Editing a nanobody against a lipocalin-like protein

The target is a lipocalin-like domain-containing protein from Actinomycetota, or possibly one domain of it: MAIPPELLLGRWLHAHEEDTQDEMVFRPAAGKFPPARGRRGLDLKPDGSYAELRPGRDDRPEERAGRWTVEADDWLVVETESGASRRAMRIVAADGDAIVVRKPERE

The starting binder is a nanobody of 123 residues: QVQLVESGGGLVQAGGSLRLSCAASGFTSSILAEGWYRQAPGKEREFVAAIRTSNGSTYYADSVKGRFTISRDNAKNTVYLQMNSLKPEDTAVYYCAVPVNPRSRRYKYERYWGQGTQVTVSS

Folding the sequences together gives this model.
Amino acid sequence: MAIPPELLLGRWLHAHEEDTQDEMVFRPAAGKFPPARGRRGLDLKPDGSYAELRPGRDDRPEERAGRWTVEADDWLVVETESGASRRAMRIVAADGDAIVVRKPERE
Amino acid sequence: QVQLVESGGGLVQAGGSLRLSCAASGFTSSILAEGWYRQAPGKEREFVAAIRTSNGSTYYADSVKGRFTISRDNAKNTVYLQMNSLKPEDTAVYYCAVPVNPRSRRYKYERYWGQGTQVTVSS
């Protein structure tokens, strides 16, 4: 069964302090975070639009638009607005308070 | 034992309002989120709205933003969908959904559904 959208929607920031060897943890952006020099994040909207949140120049936030879907029940697939870039992240857990994904393999 | 009881559907003229309710009982773990979905004849079931229990965050399909409001009464374990400015294209069976992880496994999900309540909007 595909991961229910009601557990994935919204704006999420990388809580790198909670990462394990193989997993990355994202927490709701409205929550409290330890100090950091900026955090990458995910904004997953109900219409399938996606924004990648990342620190910009001088730590100013930037958003990069795209589309998202869930394939094969537990793969979060994102594609940038500019075209050819397509990334897949395996969701290990989602409970409304966290999204946990498997770390990407190195290239 | 797990029960989702939907109510509030009916026939209404375009421009009218309805309030749907979904009362949940029999769940052994905390409800983390609740959603409303709808299915019109000959169409796929589509997302309408969701609410997170932990922080009250709400999410809406673009087609219903500004017209529908999801809310939760935690004391009654009940979720509401206030539907205003109804249009004929809102005609559908509306379903309440509650996702669970029945074996406490991190990657397995099941979803309980209500039996649905019919909403018919006449022009």

Residues are numbered sequentially along each chain, without an antibody numbering scheme. All structures and binding effects here are computed predictions, and experiments might show something different.

The site centers on a short target helix, Pro5 to Leu7. Its Glu6 forms a hydrogen bond with binder Tyr37 and a salt bridge with binder Arg111, while binder Ala33, Ala50 and Pro99 close around it. From the binder's CDR3 loop, Tyr109 covers target Ile3, Pro4, Leu7 and Ala94, and Arg106 reaches target Glu23. From CDR2, Arg52 bonds to the target backbone, Ser54 bonds to target Asp97, and Tyr59 rests on target Leu9 and Gly10. Each mutant is built from the running best, initially the starting design, and compared with it.

The first mutant changes binder Arg52 to Asn and Ser54 to Thr. The predicted verdict is greatly reduced binding. Arg52 hydrogen-bonds to the backbone of target Glu6 and Leu9 and lies against Trp12 and Gly96. Asparagine is shorter and neutral, so it may fail to reach those backbone groups. The mutant has no reliable modelled pose, however, and the threonine could share responsibility.

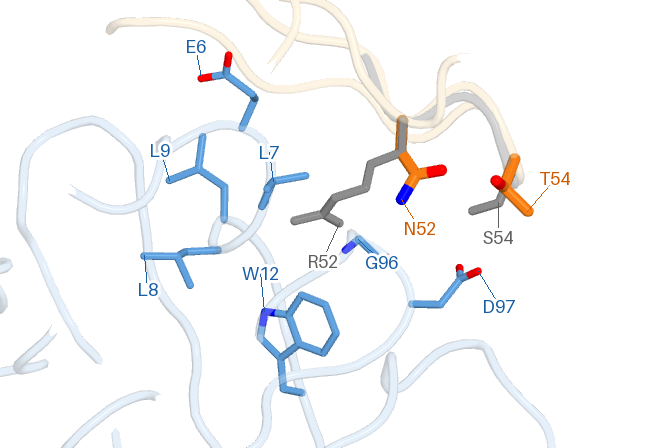
Arg52 to Asn and Ser54 to Thr are overlaid on the earlier pose, with old side chains gray, new ones orange, and target residues including Glu6, Leu9, Trp12 and Asp97 blue. Each close-up shows one of several predicted models, with close polar atoms joined by dashes; the text follows the consensus of the predictions, so the two can differ.

The mutant with Tyr59 to Arg and Arg106 to His behaves as a severely compromised binder in the prediction. Its placement is uncertain, leaving only the old contacts as a guide. A charge replaces the ring beside nonpolar target Leu9, and the mostly neutral histidine is unlikely to keep the salt bridge to target Glu23.

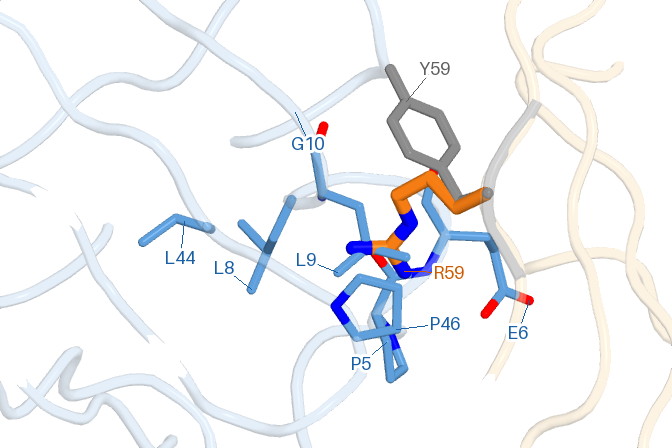
Tyr59 to Arg is overlaid on the earlier pose near target Leu9, Gly10 and Pro46.

Changing Arg52 to Tyr and Tyr109 to Asn is expected to make the binder stick far less tightly. No dependable complex emerges. Tyrosine lacks the flexible, charged tip that Arg52 offers the target backbone, while asparagine probably covers little of the nonpolar patch at target Ile3, Pro4 and Leu7.

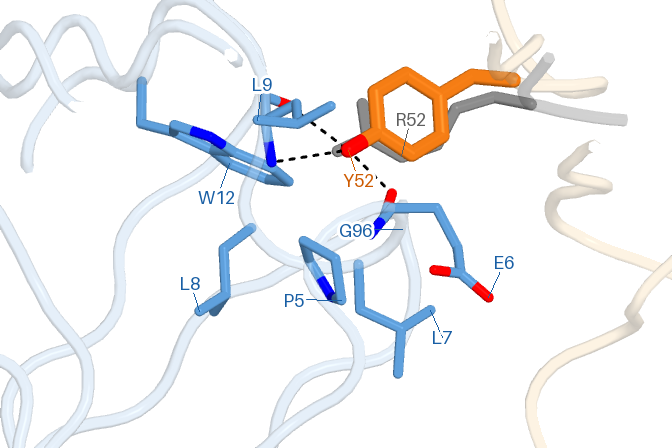
Arg52 to Tyr is shown with target Glu6, Leu9, Trp12 and Gly96.

Pro99 to Phe with Arg106 to Ile gives a large loss of predicted affinity. Pro99, in CDR3, sits against target Pro4, Glu6 and Leu7, where a phenyl ring may be too bulky. Isoleucine also cannot form a salt bridge with target Glu23. Without a trustworthy pose, neither explanation can be confirmed.

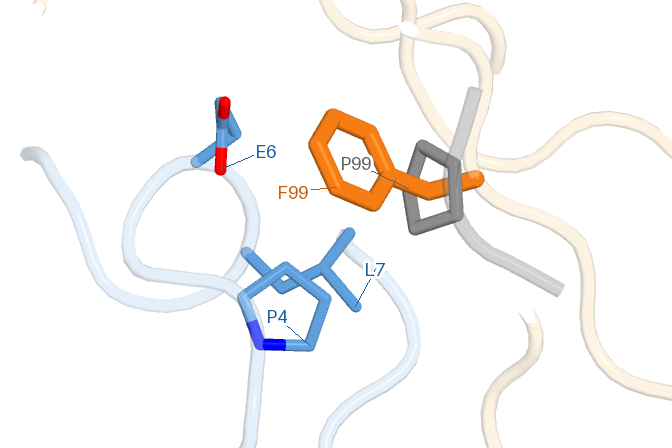
Pro99 to Phe is shown with target Pro4, Glu6 and Leu7.

The mutant carrying Ser54 to His and Pro99 to Val is predicted to bind more tightly than the running best. His54 rests against target Asp97 where serine made a hydrogen bond, and Val99 retains proline's contacts with target Pro4, Glu6 and Leu7. Binder Tyr37 now also packs against target Glu6, while Arg111 loses touch with target Pro4. A compact, branched side chain plausibly suits the helix surface, though either edit could supply the gain. Both are carried forward in the new running best.

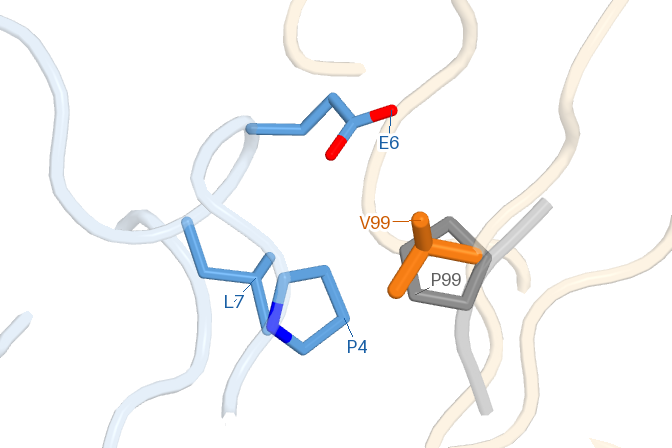
Pro99 to Val is shown with target Pro4, Glu6 and Leu7.

Once Arg52 to Tyr and Tyr109 to Val are introduced, the modelled interaction weakens sharply. In the running best, Arg52 bonds to the backbone of target Leu7 as well as Glu6 and Leu9, an arrangement that a tyrosine hydroxyl is unlikely to reproduce. Valine keeps position 109 nonpolar, yet the mutant still cannot be placed reliably.

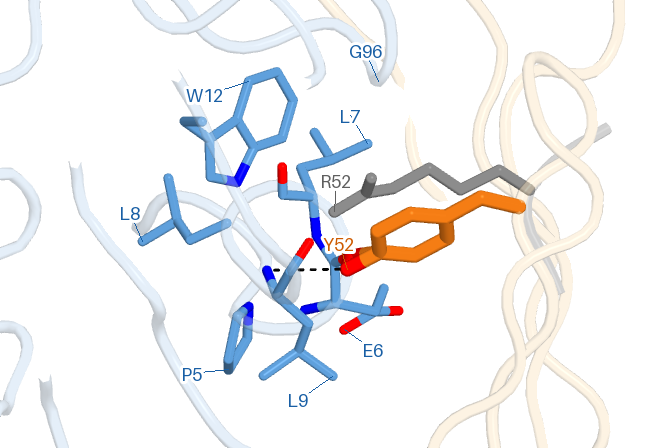
Arg52 to Tyr appears beside target Glu6, Leu7, Leu9 and Trp12.

For Leu32 to Tyr with Arg111 to Tyr, the computed verdict is greatly reduced binding. Leu32, in CDR1, fits against target Leu7 and Asp95, and Arg111 touches target Met1 while pairing with Glu6. The new geometry is unresolved, but the edits reshape a packing residue and remove a complementary charge, and either could be costly.

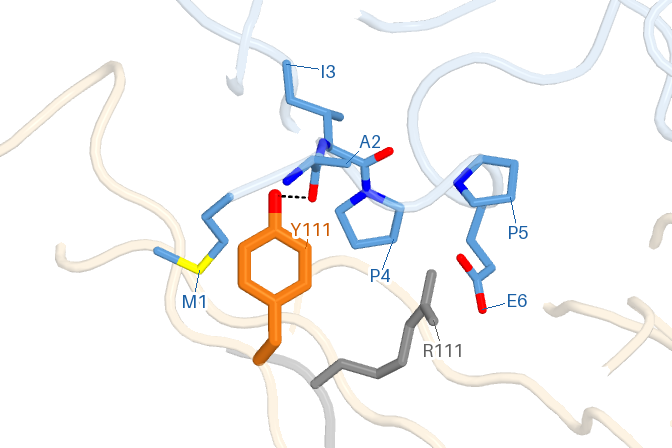
Arg111 to Tyr is shown with target Met1, Pro4 and Glu6.

With Tyr109 to Arg and Glu110 to Arg, the mutant is modelled as a compromised binder. Arg109 still touches target Ile3 and Pro4 and bonds to the Met1 backbone, but gives up Leu7 and Ala94. Arg110 has no lasting contact where glutamate grazed target Met1, and binder Arg106 loses its bridge to Glu23. The new hydrogen bond apparently does not repay these losses.

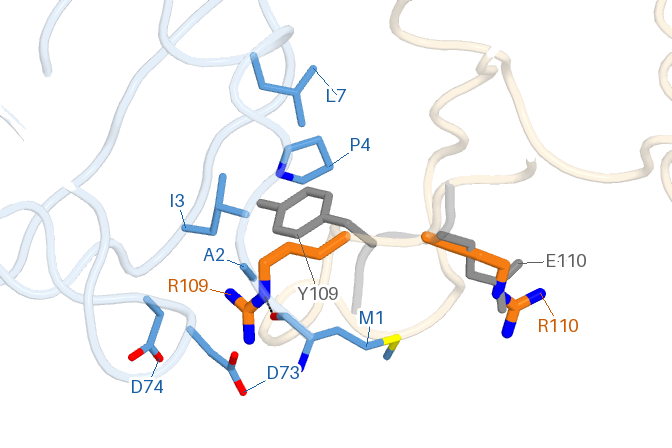
Tyr109 to Arg and Glu110 to Arg are shown with target Met1, Ile3, Pro4, Leu7 and Asp73.

Put simply, Tyr107 to Gly with Arg111 to Tyr is predicted to make the binder stick less tightly. Glycine gives up the contact with target Val92. Tyr111 lies against target Pro4 and Glu6, replacing the salt bridge to Glu6 with a hydrogen bond. Binder Val99 also loses target Glu6 and Leu7, and Arg106 loses Glu23, suggesting that the disturbance spreads through CDR3.

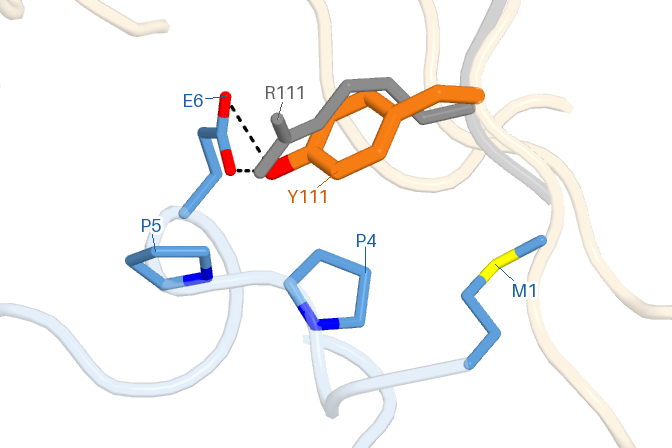
Arg111 to Tyr appears beside target Met1, Pro4, Pro5 and Glu6.

Leu32 to Tyr with Tyr109 to Met brings a large drop in computed affinity. Both original residues touch target Leu7, so the pair may upset the packing around it. Methionine's side chain also cannot donate a hydrogen bond to the target Ala94 backbone. No convincing pose is available to test these ideas.

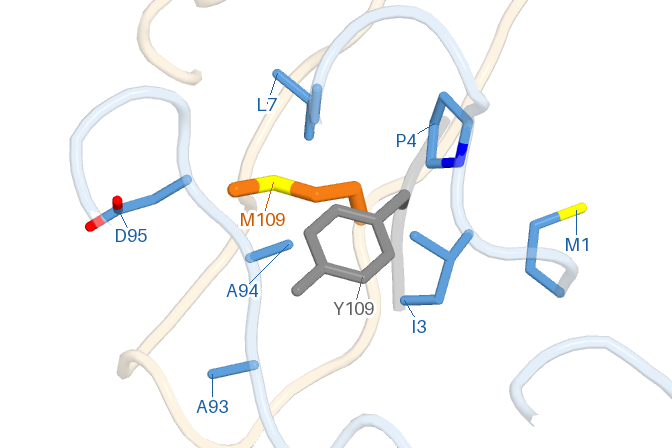
Tyr109 to Met is shown with target Ile3, Pro4, Leu7 and Ala94.

The mutant combining Arg106 to Lys and Arg111 to Tyr is expected to bind far less tightly than the running best. The arginines pair with target Glu23 and Glu6, respectively, and Arg106 also touches target Val92. Lysine preserves charge with a shorter reach, whereas tyrosine removes it. Both pairings may suffer, although the mutant's contacts cannot be established.

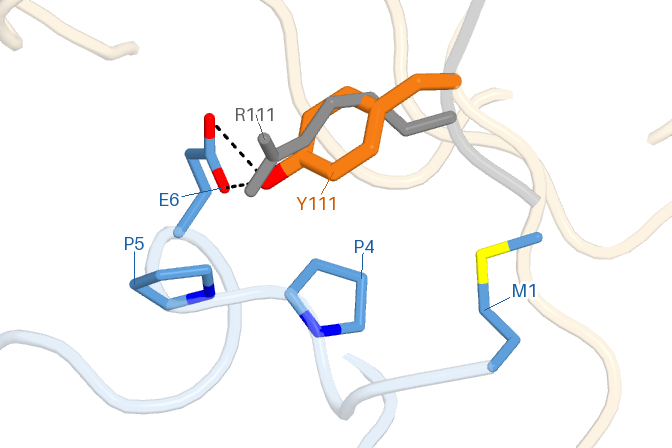
Arg111 to Tyr is drawn near target Met1, Pro4, Pro5 and Glu6.

Once Arg52 to Leu and Tyr109 to Val are made, the predicted interaction weakens greatly, and no well-defined complex remains. Leucine might still lie against target Trp12, but its side chain cannot hydrogen-bond to the backbone. This fits a need for a charged donor at position 52, although the smaller residue at 109 may contribute.

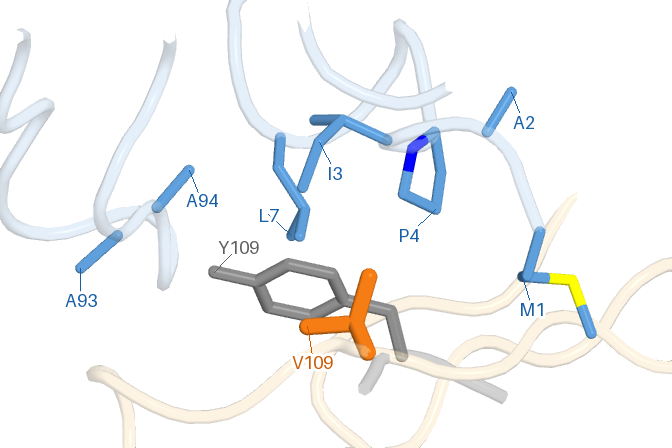
Tyr109 to Val is shown with target Ile3, Pro4, Leu7 and Ala94.

The predicted verdict on Tyr59 to Gln with Tyr109 to Asp is roughly unchanged binding. Gln59 keeps target Leu9 but loses Gly10, and Asp109 makes no stable contact. Binder Tyr107, however, leaves target Val92 and covers Ile3, Pro4 and Leu7, while Arg106 releases Glu23. One tyrosine seems to stand in for another, suggesting that covering this patch matters more than which residue does it. Neither edit is carried forward.

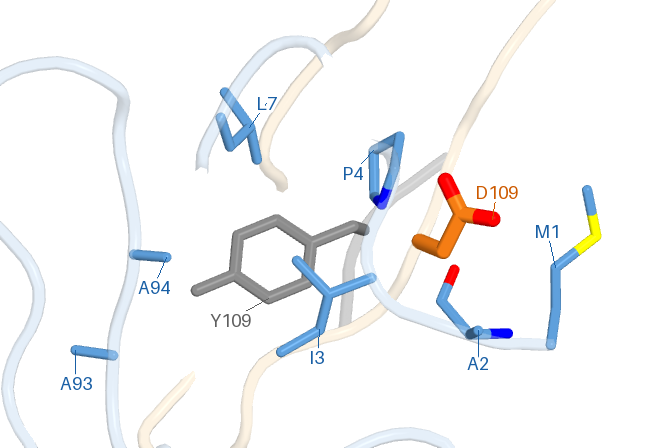
Tyr109 to Asp is shown with target Ile3, Pro4, Leu7 and Ala94.

The mutant with Glu110 to Ile and Arg111 to Tyr behaves as a poorer binder in the prediction. Ile110 finds no steady partner. Tyr111 touches target Met1, Pro4 and Glu6, again exchanging the salt bridge for a hydrogen bond. Binder Ala33 loses target Glu6, and Val99 loses Glu6 and Leu7, so the ring may gain its contacts at its neighbors' expense.

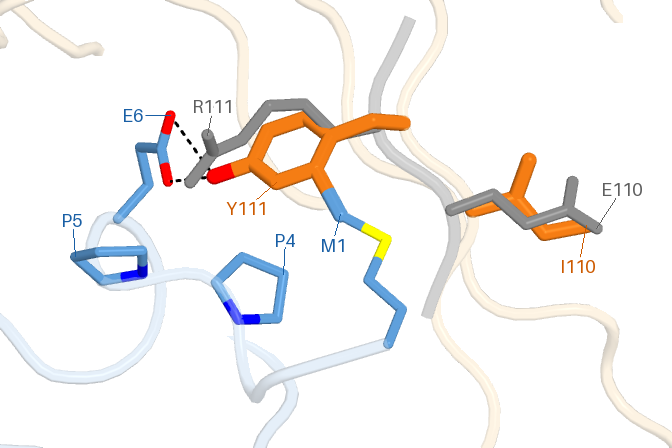
Arg111 to Tyr and Glu110 to Ile are shown with target Met1, Pro4, Pro5 and Glu6.

Changing Leu32 to Val and Arg111 to Tyr is computed to make the binder stick much less tightly. The pose is indeterminate. Valine may be too short to meet target Leu7 and Asp95, but the charge facing target Glu6 disappears too, so the cost at position 32 cannot be separated out.

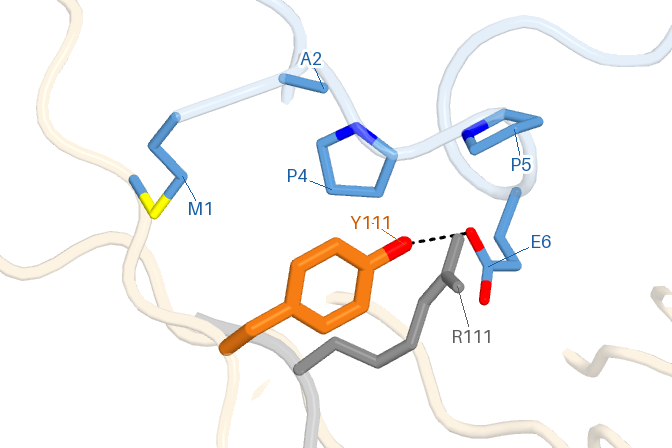
Arg111 to Tyr is shown with target Met1, Ala2, Pro4 and Glu6.

Asn55 to Asp with Tyr107 to His gives a gain in predicted affinity. Asn55 only brushes target Gly96 and Tyr107 rests on Val92, and neither replacement holds a steady contact. Instead, binder Arg105 takes over the Glu23 salt bridge from Arg106 and settles against target Val92. The benefit may come from this rearrangement of CDR3, since direct contacts do not explain it. Both edits join the running best.

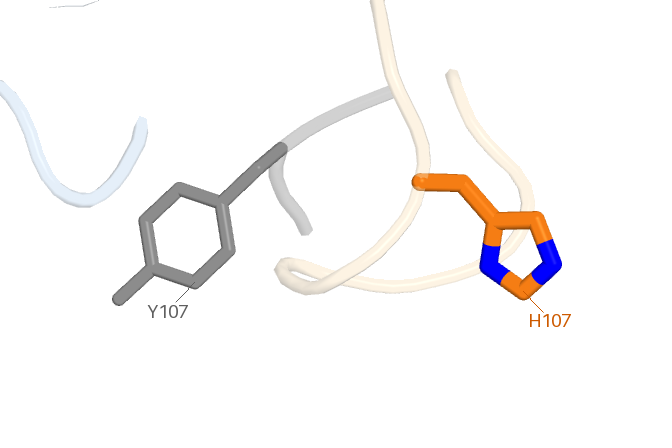
Tyr107 to His is shown with the old binder overlaid on the new pose and no target residue near enough to draw.

The mutant carrying Arg52 to Phe and His54 to Ser is predicted to bind far less tightly than the running best, and it has no reliable placement. Phenylalanine cannot supply arginine's bonds to the backbone of target Glu6 and Leu9. His54 by now both touches and hydrogen-bonds to target Asp97. Serine makes such a bond in the starting design, so position 52 is the likelier cause, though it is not isolated.

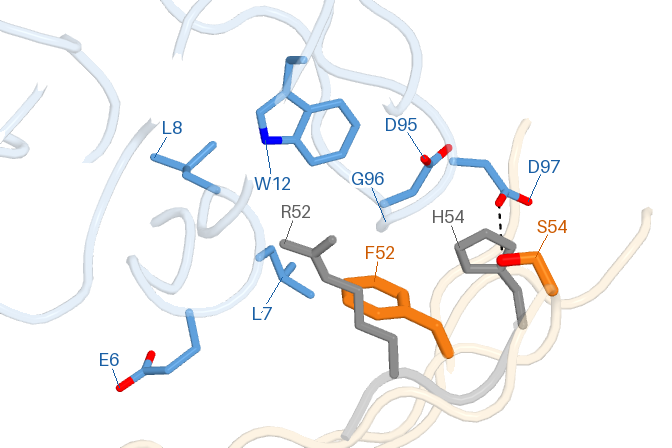
Arg52 to Phe and His54 to Ser are shown with target Glu6, Trp12, Gly96 and Asp97.

Once Lys108 to Arg and Arg111 to Tyr are introduced, the computed interaction weakens markedly. Position 108 loses its glancing contacts with target Met1 and Asp73. Tyr111 again hydrogen-bonds to target Glu6 while Val99 loses Glu6 and Leu7. The Glu23 bridge passes from binder Arg105 back to Arg106, which also meets target Ala93. The recurring pattern suggests that tyrosine at 111 costs both charge pairing and fit around the helix.

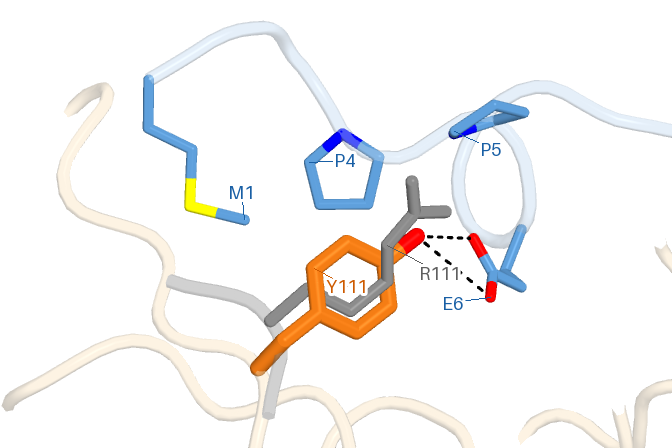
Arg111 to Tyr is shown beside target Met1, Pro4, Pro5 and Glu6.

For Arg52 to Lys with Tyr59 to Phe, the predicted verdict is improved binding. Lys52 keeps the backbone bond to target Leu9 and the packing against Gly96, adds a bond to the Gly96 backbone, and gives up Glu6 and Trp12. Unlike the other replacements at 52, it remains a long, positively charged donor, which plausibly suits these backbone oxygens. Phe59 preserves the contacts with target Leu9 and Gly10, so the hydroxyl appears dispensable. The gain belongs to the pair, and both edits are kept.

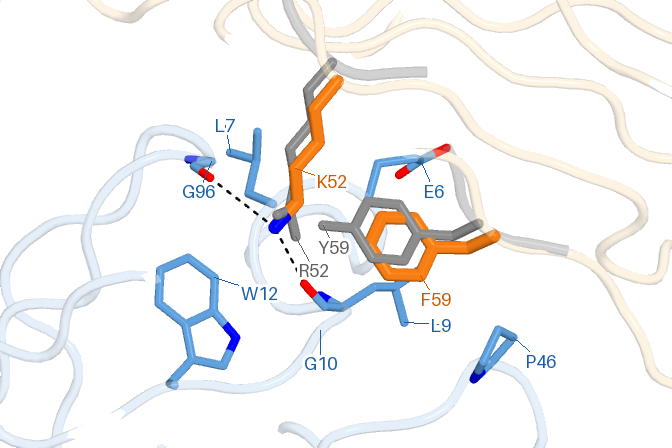
Arg52 to Lys and Tyr59 to Phe are shown with target Glu6, Leu9, Gly10, Trp12 and Gly96.

This mutant is the best design overall, with a confidently modelled interface and far better predicted binding than the start. It carries Arg52 to Lys, Ser54 to His, Asn55 to Asp, Tyr59 to Phe, Pro99 to Val and Tyr107 to His.

Its sequence is: QVQLVESGGGLVQAGGSLRLSCAASGFTSSILAEGWYRQAPGKEREFVAAIKTHDGSTFYADSVKGRFTISRDNAKNTVYLQMNSLKPEDTAVYYCAVVVNPRSRRHKYERYWGQGTQVTVSS

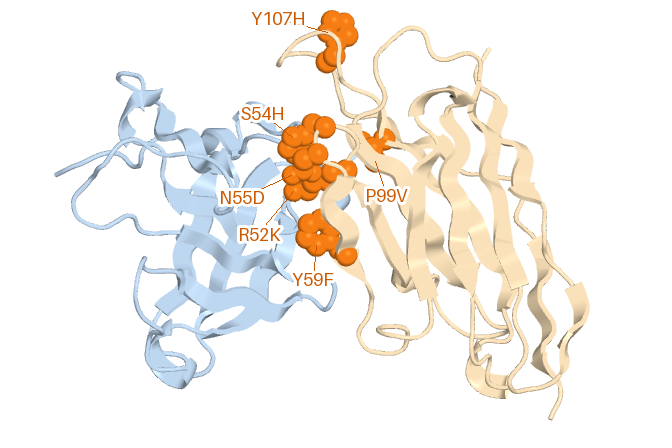
The final complex is shown with the target pale blue, the binder pale orange, and side chains that differ from the start as orange spheres.

The predictions favor a binder that encloses target Glu6, with a positive Arg111, a hydrogen bond from Tyr37, and compact residues at 33, 50 and 99. They also favor a long, positive donor at binder position 52 for the target backbone, and an aromatic ring over target Ile3, Pro4 and Leu7, usually supplied by Tyr109. Around this core, the best design places Leu32 against target Leu7, Phe47 and Phe59 against target Leu9, His54 against target Asp97, and a CDR3 arginine against target Glu23.

The predictions disfavor neutral residues at binder position 52, tyrosine at 111, and leaving the Ile3 to Leu7 patch without a covering ring. Evidence against phenylalanine at 99, arginine at 59, and tyrosine or valine at 32 is thinner. Because every edit comes with a partner, the firmest guidance comes from patterns that repeat: keep positive side chains at 52 and 111, and preserve close packing around the target's short helix.